# Side-chain substitutions in a nanobody against 4-carboxymuconolactone decarboxylase

The target was 4-carboxymuconolactone decarboxylase from Bacteroidota.

Target sequence: MKETFGEQIDEMRKNAPDDQKHIQDYLASNCFGDYYTRNGLDMKTRELLTYSMLISMGGTDSQVRGHIQGNLNVGNNRETLIGITTQLLPYIGYPRTLNALACLNEVLPEK

Starting nanobody, numbered sequentially like the target: DVQLQASGGGSVQAGGSLRLSCVASQNLSGMFNLGWYRQVPGSQRERVALINQDEAYYAGSVEGRFTISRDNAKNSIYLQMNNLKPEDSAVYYCRAVDYNGYWGQGTQVTVSS

Here is the predicted structure of the unmutated complex.
Amino acid sequence: MKETFGEQIDEMRKNAPDDQKHIQDYLASNCFGDYYTRNGLDMKTRELLTYSMLISMGGTDSQVRGHIQGNLNVGNNRETLIGITTQLLPYIGYPRTLNALACLNEVLPEK
Amino acid sequence: DVQLQASGGGSVQAGGSLRLSCVASQNLSGMFNLGWYRQVPGSQRERVALINQDEAYYAGSVEGRFTISRDNAKNSIYLQMNNLKPEDSAVYYCRAVDYNGYWGQGTQVTVSS
């Protein structure tokens, strides 16, 4: 987990107000510690899955941008993320799809 | 919130060079990417150059002529613009992206024939 988001996790906690730091601690231990270290899915697959879930939820742009970068860090590429976003279009609709593409273009633009 | 201050614009004749600078109010080392965009009146902003931790990316119209760079110690982003053409005239904006997106104020570049 730290190899994917290590410094970013530390910065998020450092910058959080004191009365919100427990949320960052839960994030570090639950999401990044427990889920990302389980066997059965490799890190590349986990990041693709997380991206897919976040773009489907709505209201998640900060997390979407973070996980687009996370996908890059584990070796996934723009072509794969476009493919996943396209596959989800019939299920999540145009607004969420176009929003996901906007976030993707901000973090990992076309060459 | 990250404040970005762009500077270095001006007027130059075609074939000339300019170097744009952008200074951030805080450390840029945690940014996913940093970039330069430009806008002519009546058009949308277009990406000119972008740099992440691994690579620089350029619009086809500027590739080979422009170079983006960063200096994390100075919280700064640069755009070296060489062999300038009249079609490069625009307001240039710097941008930084992490979980959010931040824009600098623009700096005008004018290239005369």

All structures and binding outcomes here were predicted by computation, with no measurements behind them.

## 1. Positions 32 and 99

The first variant changed F to W at position 32 (CDR1) and Y to N at position 99 (CDR3). F32 had packed against target R65, G66, Q69 and V107. Y99 had touched target M12, S62 and G66, and its backbone hydrogen-bonded to S62 and R65.

With both installed, the nanobody was predicted to be a far inferior binder, and no reliable pose emerged. Enlarging one ring may have crowded the interface, or removing the other may have cost packing. The starting design remained the template, the best design so far.

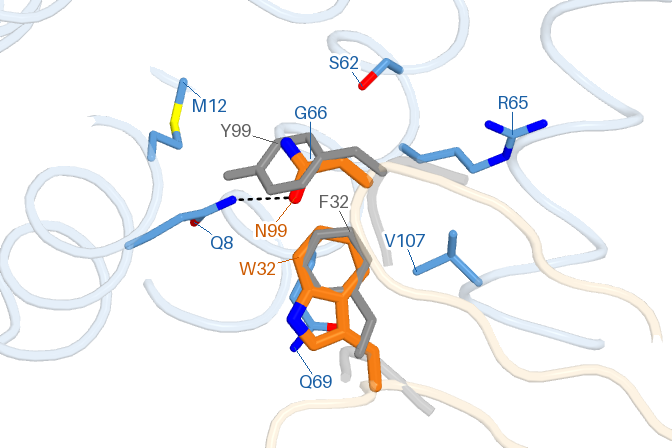
Positions 32 (F to W) and 99 (Y to N) near target S62, R65, G66 and V107, with old side chains gray, new ones orange and target residues blue. Here and below, any dashes link polar atoms that lie close in one sampled model; the text counts only contacts that most of the models share.

## 2. Position 33

The substitution was N to A at position 33 (CDR1). N33 had hydrogen-bonded to the backbone of target E106 and V107.

Set against the template, the variant showed superior predicted binding and replaced it. A33 only grazed those residues, but binder N52 now bonded to the V107 backbone and binder D54 touched target L72. The smaller side chain probably let CDR2 settle closer, although binder R95 also neared the like-charged target R65.

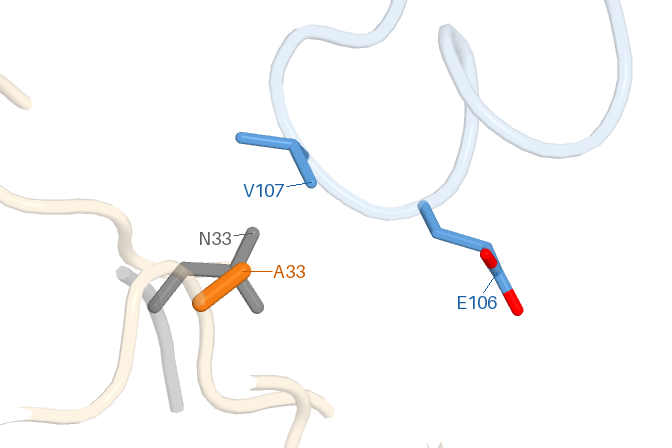
N to A at position 33, beside target E106 and V107.

## 3. Position 99

This variant changed Y to W at position 99. Y99 had packed against target S62 and G66, with backbone bonds to S62 and R65.

The model indicated essentially unaltered binding, so the template stayed. W99 kept the backbone bonds, packed against target F5, Q8, Q63 and G66, and hydrogen-bonded to Q8. Binder N100 gained a bond to S62, while binder D54 and V97 lost contact with target L72 and E106, respectively. Gains and losses apparently cancelled.

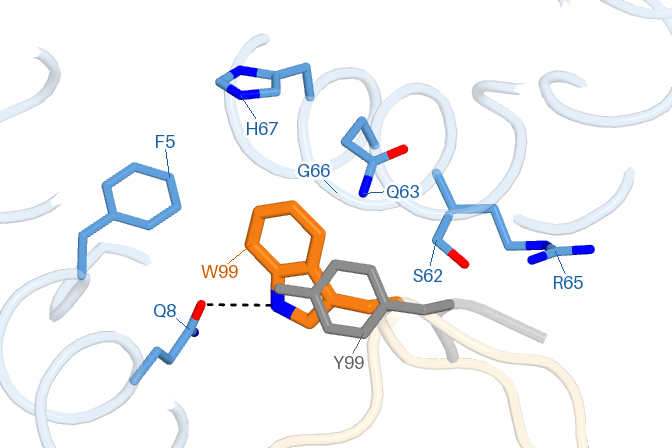
Y to W at position 99, with target F5, Q8, S62, Q63, R65 and G66.

## 4. Position 33

Next came A to G at position 33, where A33 had lightly touched target E106 and V107.

With glycine installed, the nanobody was predicted to bind less well, and alanine was kept. G33 brushed only E106, which binder L50 now also touched. Losing the methyl group may have left a gap beside V107 or loosened the loop.

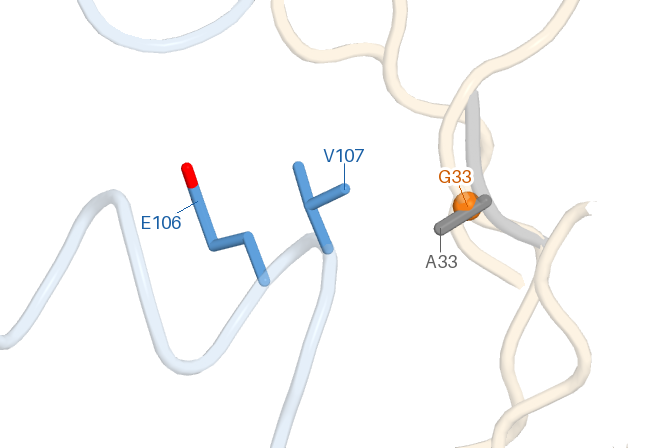
A to G at position 33, beside target E106 and V107.

## 5. Positions 52 and 101

This variant combined N to R at position 52 (CDR2) with G to T at position 101 (CDR3). N52 had bonded to the backbone of target V107, and G101 had grazed target R65.

Its computed binding was superior, and it became the template. R52 kept the V107 bond, added one to target Q69 and packed against L108, while T101 still only grazed R65. Binder A33 now packed against V107, binder R95 against E106 and clear of R65, and binder N100 bonded to S62. Binder D54 left L72. Arginine's reach offers a plausible explanation, but neither substitution was tested alone.

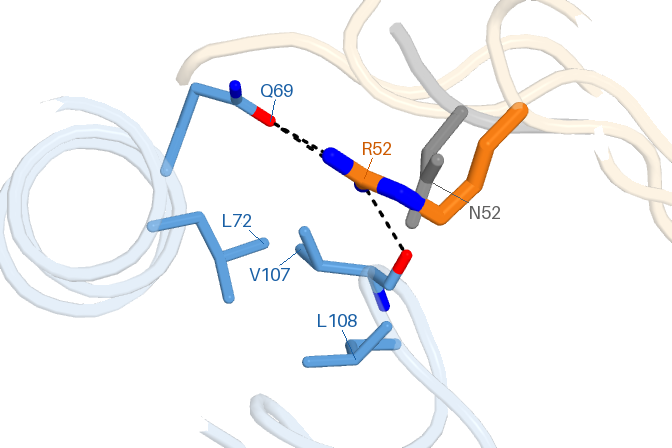
N to R at position 52, with target Q69, L72, V107 and L108.

## 6. Positions 50 and 95

The substitutions were L to Y at position 50 (CDR2) and R to N at position 95 (CDR3). L50 had rested on target P109, and R95 had formed a salt bridge with target E106.

The model indicated severely impaired binding, and both were dropped. Y50 bonded to the backbone of target P109 and E110, but N95 had no stable contact. Binder E55 also lost its salt bridge to target K111, and binder A33 and Y57 lost packing. New hydrogen bonds, including ones from binder R47 and T101, seemingly could not offset these losses.

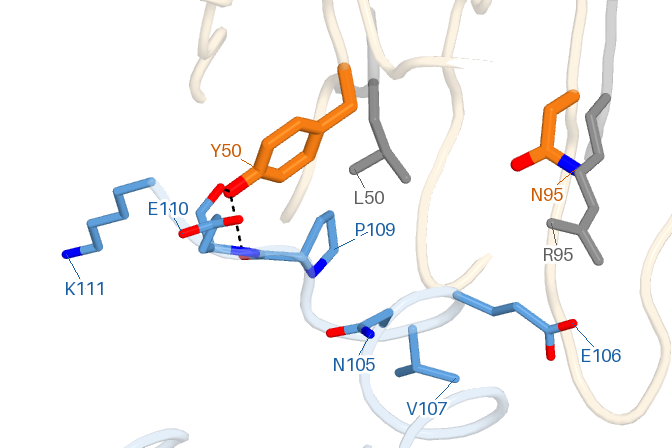
Positions 50 (L to Y) and 95 (R to N), with target E106, P109, E110 and K111.

## 7. Positions 32 and 95

This variant changed F to Q at position 32 and R to S at position 95. F32 had lain against target R65, G66, Q69 and V107, and R95 had paired with target E106.

With these installed, the nanobody was expected to be a much poorer binder, lacking a dependable pose. Glutamine offers no broad nonpolar face, and serine cannot form a salt bridge. Either loss could have been responsible, and neither substitution was kept.

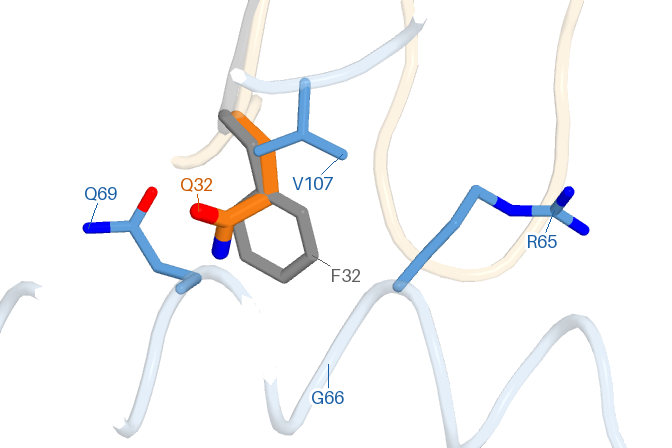
F to Q at position 32, overlaid on the template's pose near target R65, G66, Q69 and V107.

## 8. Position 101

The substitution was T to Q at position 101. T101 had made only glancing contact with target R65.

Compared with the template, the variant had inferior predicted binding and was discarded. Q101 did pack against R65, so the contacts did not explain the decline.

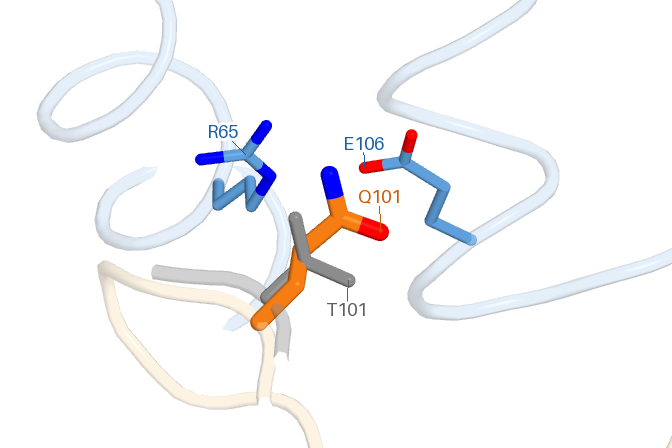
T to Q at position 101, near target R65 and E106.

## 9. Positions 52 and 97

This variant paired R to T at position 52 with V to R at position 97 (CDR3). R52 had engaged target Q69, V107 and L108, while V97 had brushed target R65, E106 and V107.

The model indicated greatly impaired binding and gave no trustworthy pose, so the template stood. Threonine was probably too short to replace R52, and arginine at 97 may have crowded or repelled target R65.

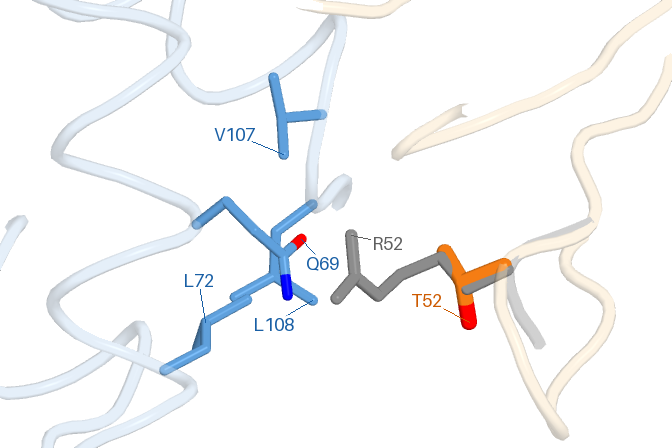
R to T at position 52, overlaid on the template's pose near target Q69, V107 and L108.

## 10. Position 32

Here the only substitution was F to H at position 32, whose ring had packed against target R65, G66, Q69 and V107.

With histidine installed, the nanobody was predicted to be a far inferior binder, and it could not be placed reliably. A smaller, more polar ring apparently could not replace phenylalanine, which was retained. This implicated position 32 in variants 1 and 7 too, without clearing the accompanying substitutions.

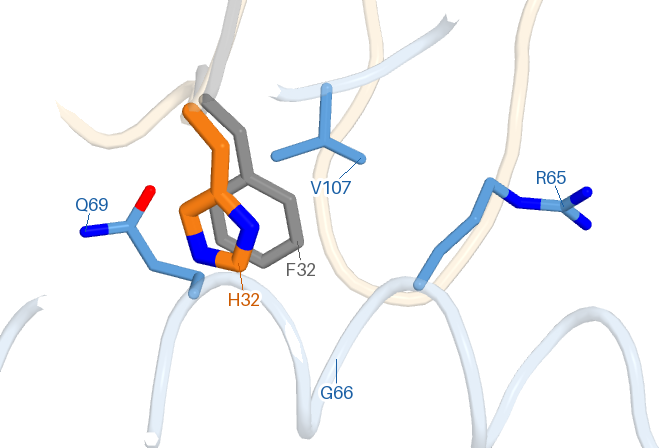
F to H at position 32, with target R65, G66, Q69 and V107.

## 11. Position 101

This variant changed T to D at position 101, at the fringe of target R65.

Its modelled binding was inferior to the template's, and threonine stayed. D101 sat close to the like-charged target E106, and binder N100 lost its bond to target S62. Repulsion from E106 probably outweighed any attraction to R65.

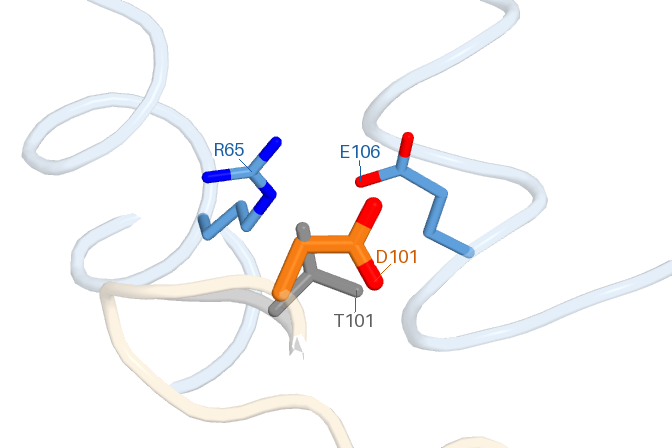
T to D at position 101, near target R65 and E106.

## 12. Positions 55 and 100

The substitutions were E to S at position 55 (CDR2) and N to Y at position 100 (CDR3). E55 had formed a salt bridge with target K111, and N100 had hydrogen-bonded to target S62.

The model indicated sharply impaired binding, with no credible pose, and both were rejected. Serine removed the charge that paired with K111, and tyrosine may have been too bulky beside S62. Their effects could not be separated.

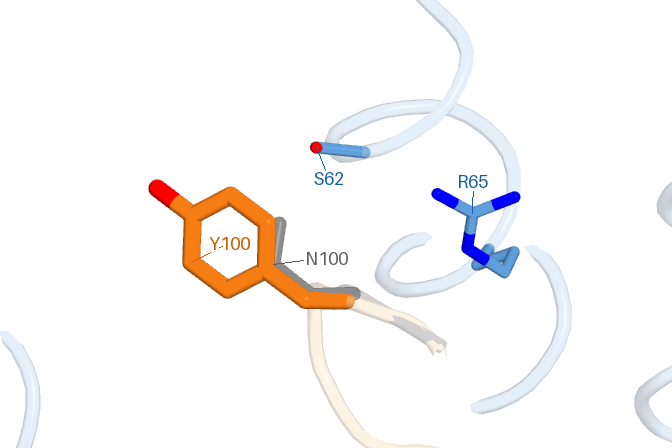
N to Y at position 100, overlaid on the template's pose near target S62 and R65.

## 13. Positions 33 and 50

This variant changed A to K at position 33 and L to N at position 50. A33 had packed against target V107, and L50 against target P109.

With these installed, the nanobody was predicted to bind far less well, and its placement was uncertain. Both put polar groups against nonpolar target side chains, and lysine may also have lacked room. The template was unchanged.

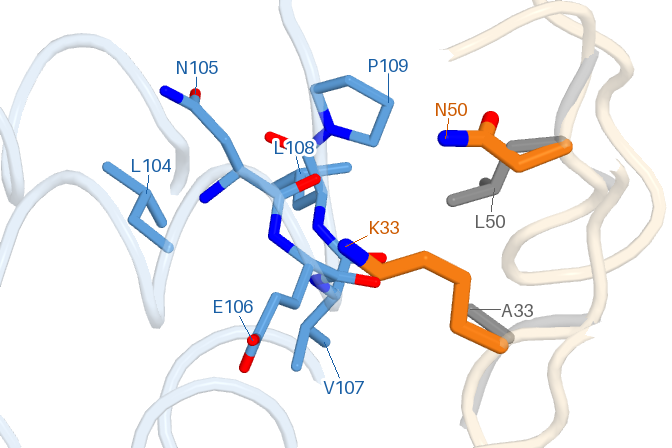
Positions 33 (A to K) and 50 (L to N), overlaid on the template's pose near target V107 and P109.

## 14. Positions 33 and 97

The substitutions were A to L at position 33 and V to Y at position 97. A33 had touched target V107, and V97 had skimmed target R65, E106 and V107.

Against the template, predicted binding was far inferior, no reliable pose was found, and neither was kept. Both added bulk near V107, suggesting crowding by one or both.

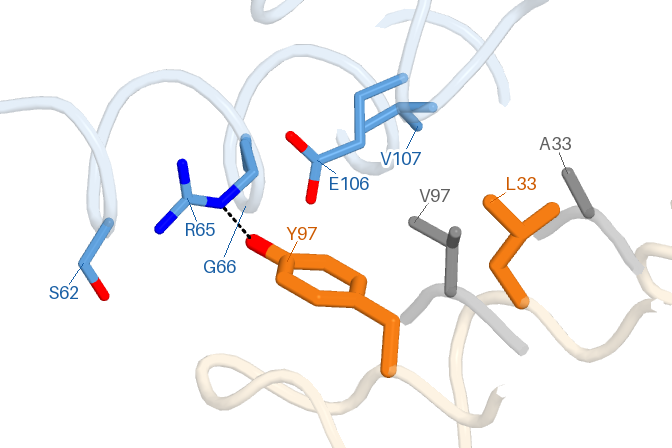
Positions 33 (A to L) and 97 (V to Y), near target R65, E106 and V107.

## 15. Position 33

This variant changed A to S at position 33, where the methyl group had met target V107.

The model indicated severely impaired binding, so alanine remained. S33 still packed against V107 and bonded to the backbone of target E106, while binder N100 lost its bond to target S62. Like the original asparagine, serine may have paid more to bury a polar group than its hydrogen bond returned, though the contacts hardly explained so large a decline.

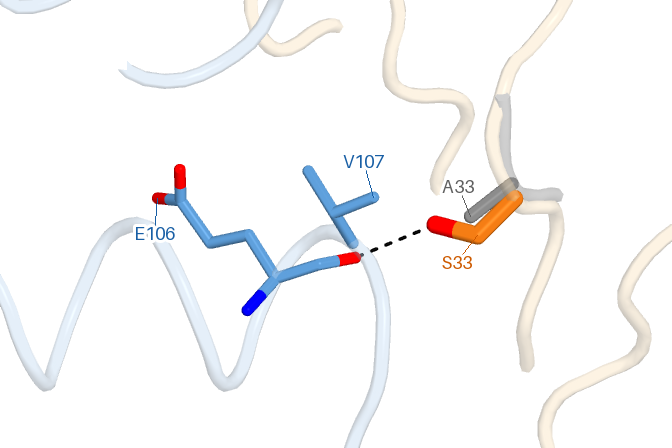
A to S at position 33, beside target E106 and V107.

## 16. Position 99

The substitution was Y to L at position 99. In this template, Y99 had hydrogen-bonded to target Q8 and packed against Q8, S62 and G66, besides its backbone bonds to S62 and R65.

With leucine installed, the nanobody was predicted to be an inferior binder, and tyrosine was kept. L99 preserved the backbone bonds but packed only against S62. Since tryptophan had been tolerated, the position appeared to suit a large aromatic side chain able to reach Q8.

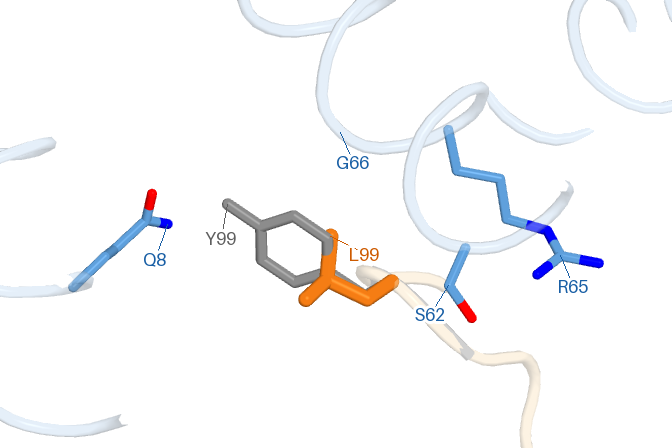
Y to L at position 99, with target Q8, S62, R65 and G66.

## 17. Positions 97 and 99

This variant combined V to N at position 97 with Y to E at position 99. V97 had lightly touched target R65, E106 and V107, while Y99 had engaged target Q8, S62, R65 and G66.

Its computed binding fell far below the template's, with no dependable pose, and it was discarded. Losing the ring probably contributed, as in variant 16, but a polar residue at 97 may also have hurt.

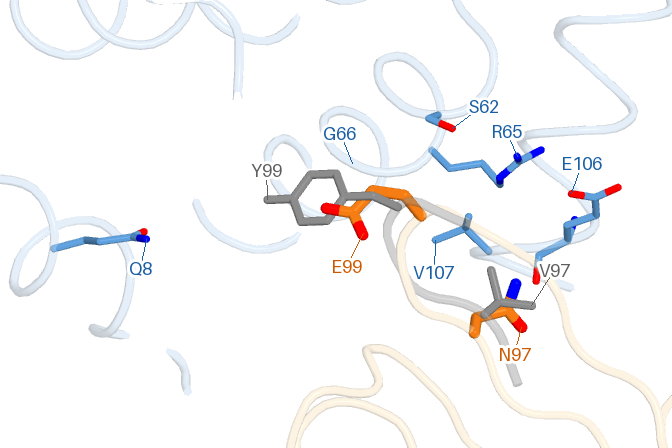
Positions 97 (V to N) and 99 (Y to E), near target Q8, S62, R65, G66, E106 and V107.

## 18. Positions 98 and 100

The substitutions, both in CDR3, were D to S at position 98 and N to D at position 100. D98 had grazed target R65, and N100 had bonded to target S62.

The model indicated improved binding, and this variant became the template. S98 still grazed R65 and D100 still bonded to S62, so the contacts did not account for the gain. Together, the substitutions moved a negative charge along the loop, perhaps strengthening the S62 bond, but neither could be credited alone.

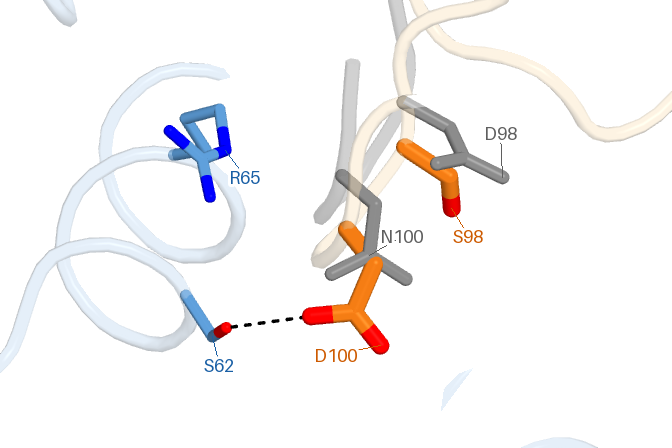
Positions 98 (D to S) and 100 (N to D), with target S62 and R65.

## 19. Position 50

This variant changed L to F at position 50, where L50 had packed against target P109.

With phenylalanine installed, the nanobody was predicted to be an inferior binder, and leucine stayed. F50 still touched P109, but binder R47 switched its hydrogen bond from the backbone of target N105 to that of E110. Binder V97 replaced A33 against target V107, and binder E55 lost its salt bridge to target K111. Similar shifts had accompanied tyrosine in variant 6, suggesting that a ring here displaced the target's tail.

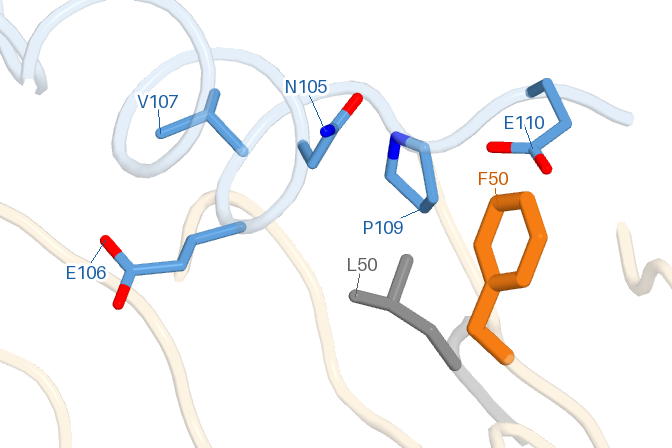
L to F at position 50, with target N105, V107, P109 and E110.

## The best design and what the target favored

Variant 18 was the best overall, with a confidently modelled interface and far better predicted binding than the start. It carried A33, R52, S98, D100 and T101.

Final sequence: DVQLQASGGGSVQAGGSLRLSCVASQNLSGMFALGWYRQVPGSQRERVALIRQDEAYYAGSVEGRFTISRDNAKNSIYLQMNNLKPEDSAVYYCRAVSYDTYWGQGTQVTVSS

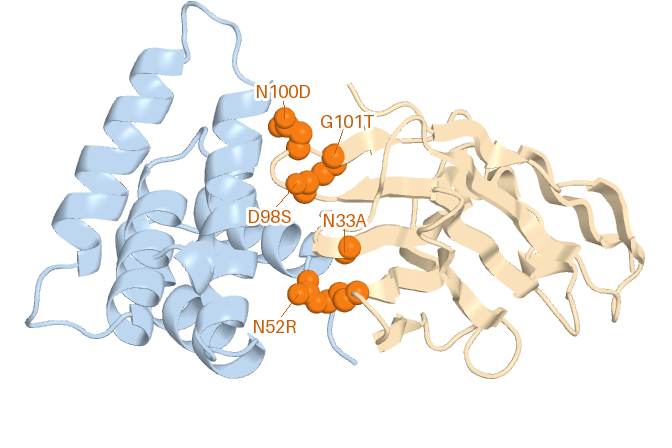
The final complex, with the target pale blue, the binder pale orange and side chains that differ from the start as orange spheres.

Against the target's helices, the predictions favored phenylalanine at binder position 32, covering target R65, G66, Q69 and V107, and alanine at 33, beside V107. They favored a large aromatic residue at 99, reaching target Q8 while its backbone bonded to S62 and R65. Binder D100 bonded to target S62, and threonine was preferred at 101.

Toward the target's tail, they favored binder L50 on P109, supported by binder R47 and Y57. The best design also had R52 bridging target Q69 and V107, and salt bridges from binder R95 to target E106 and binder E55 to target K111. Positions 52, 55, 95 and 97 were only changed in pairs, so their individual importance remained less certain.

The predictions disfavored replacing binder F32, putting glycine or polar groups at 33, placing a ring at 50, losing the ring at 99 and adding negative charge at 101. Bulk at 33 or 97 also appeared unfavorable, though only in paired substitutions. Overall, they favored side chains of the right size and polarity over additional hydrogen bonds alone.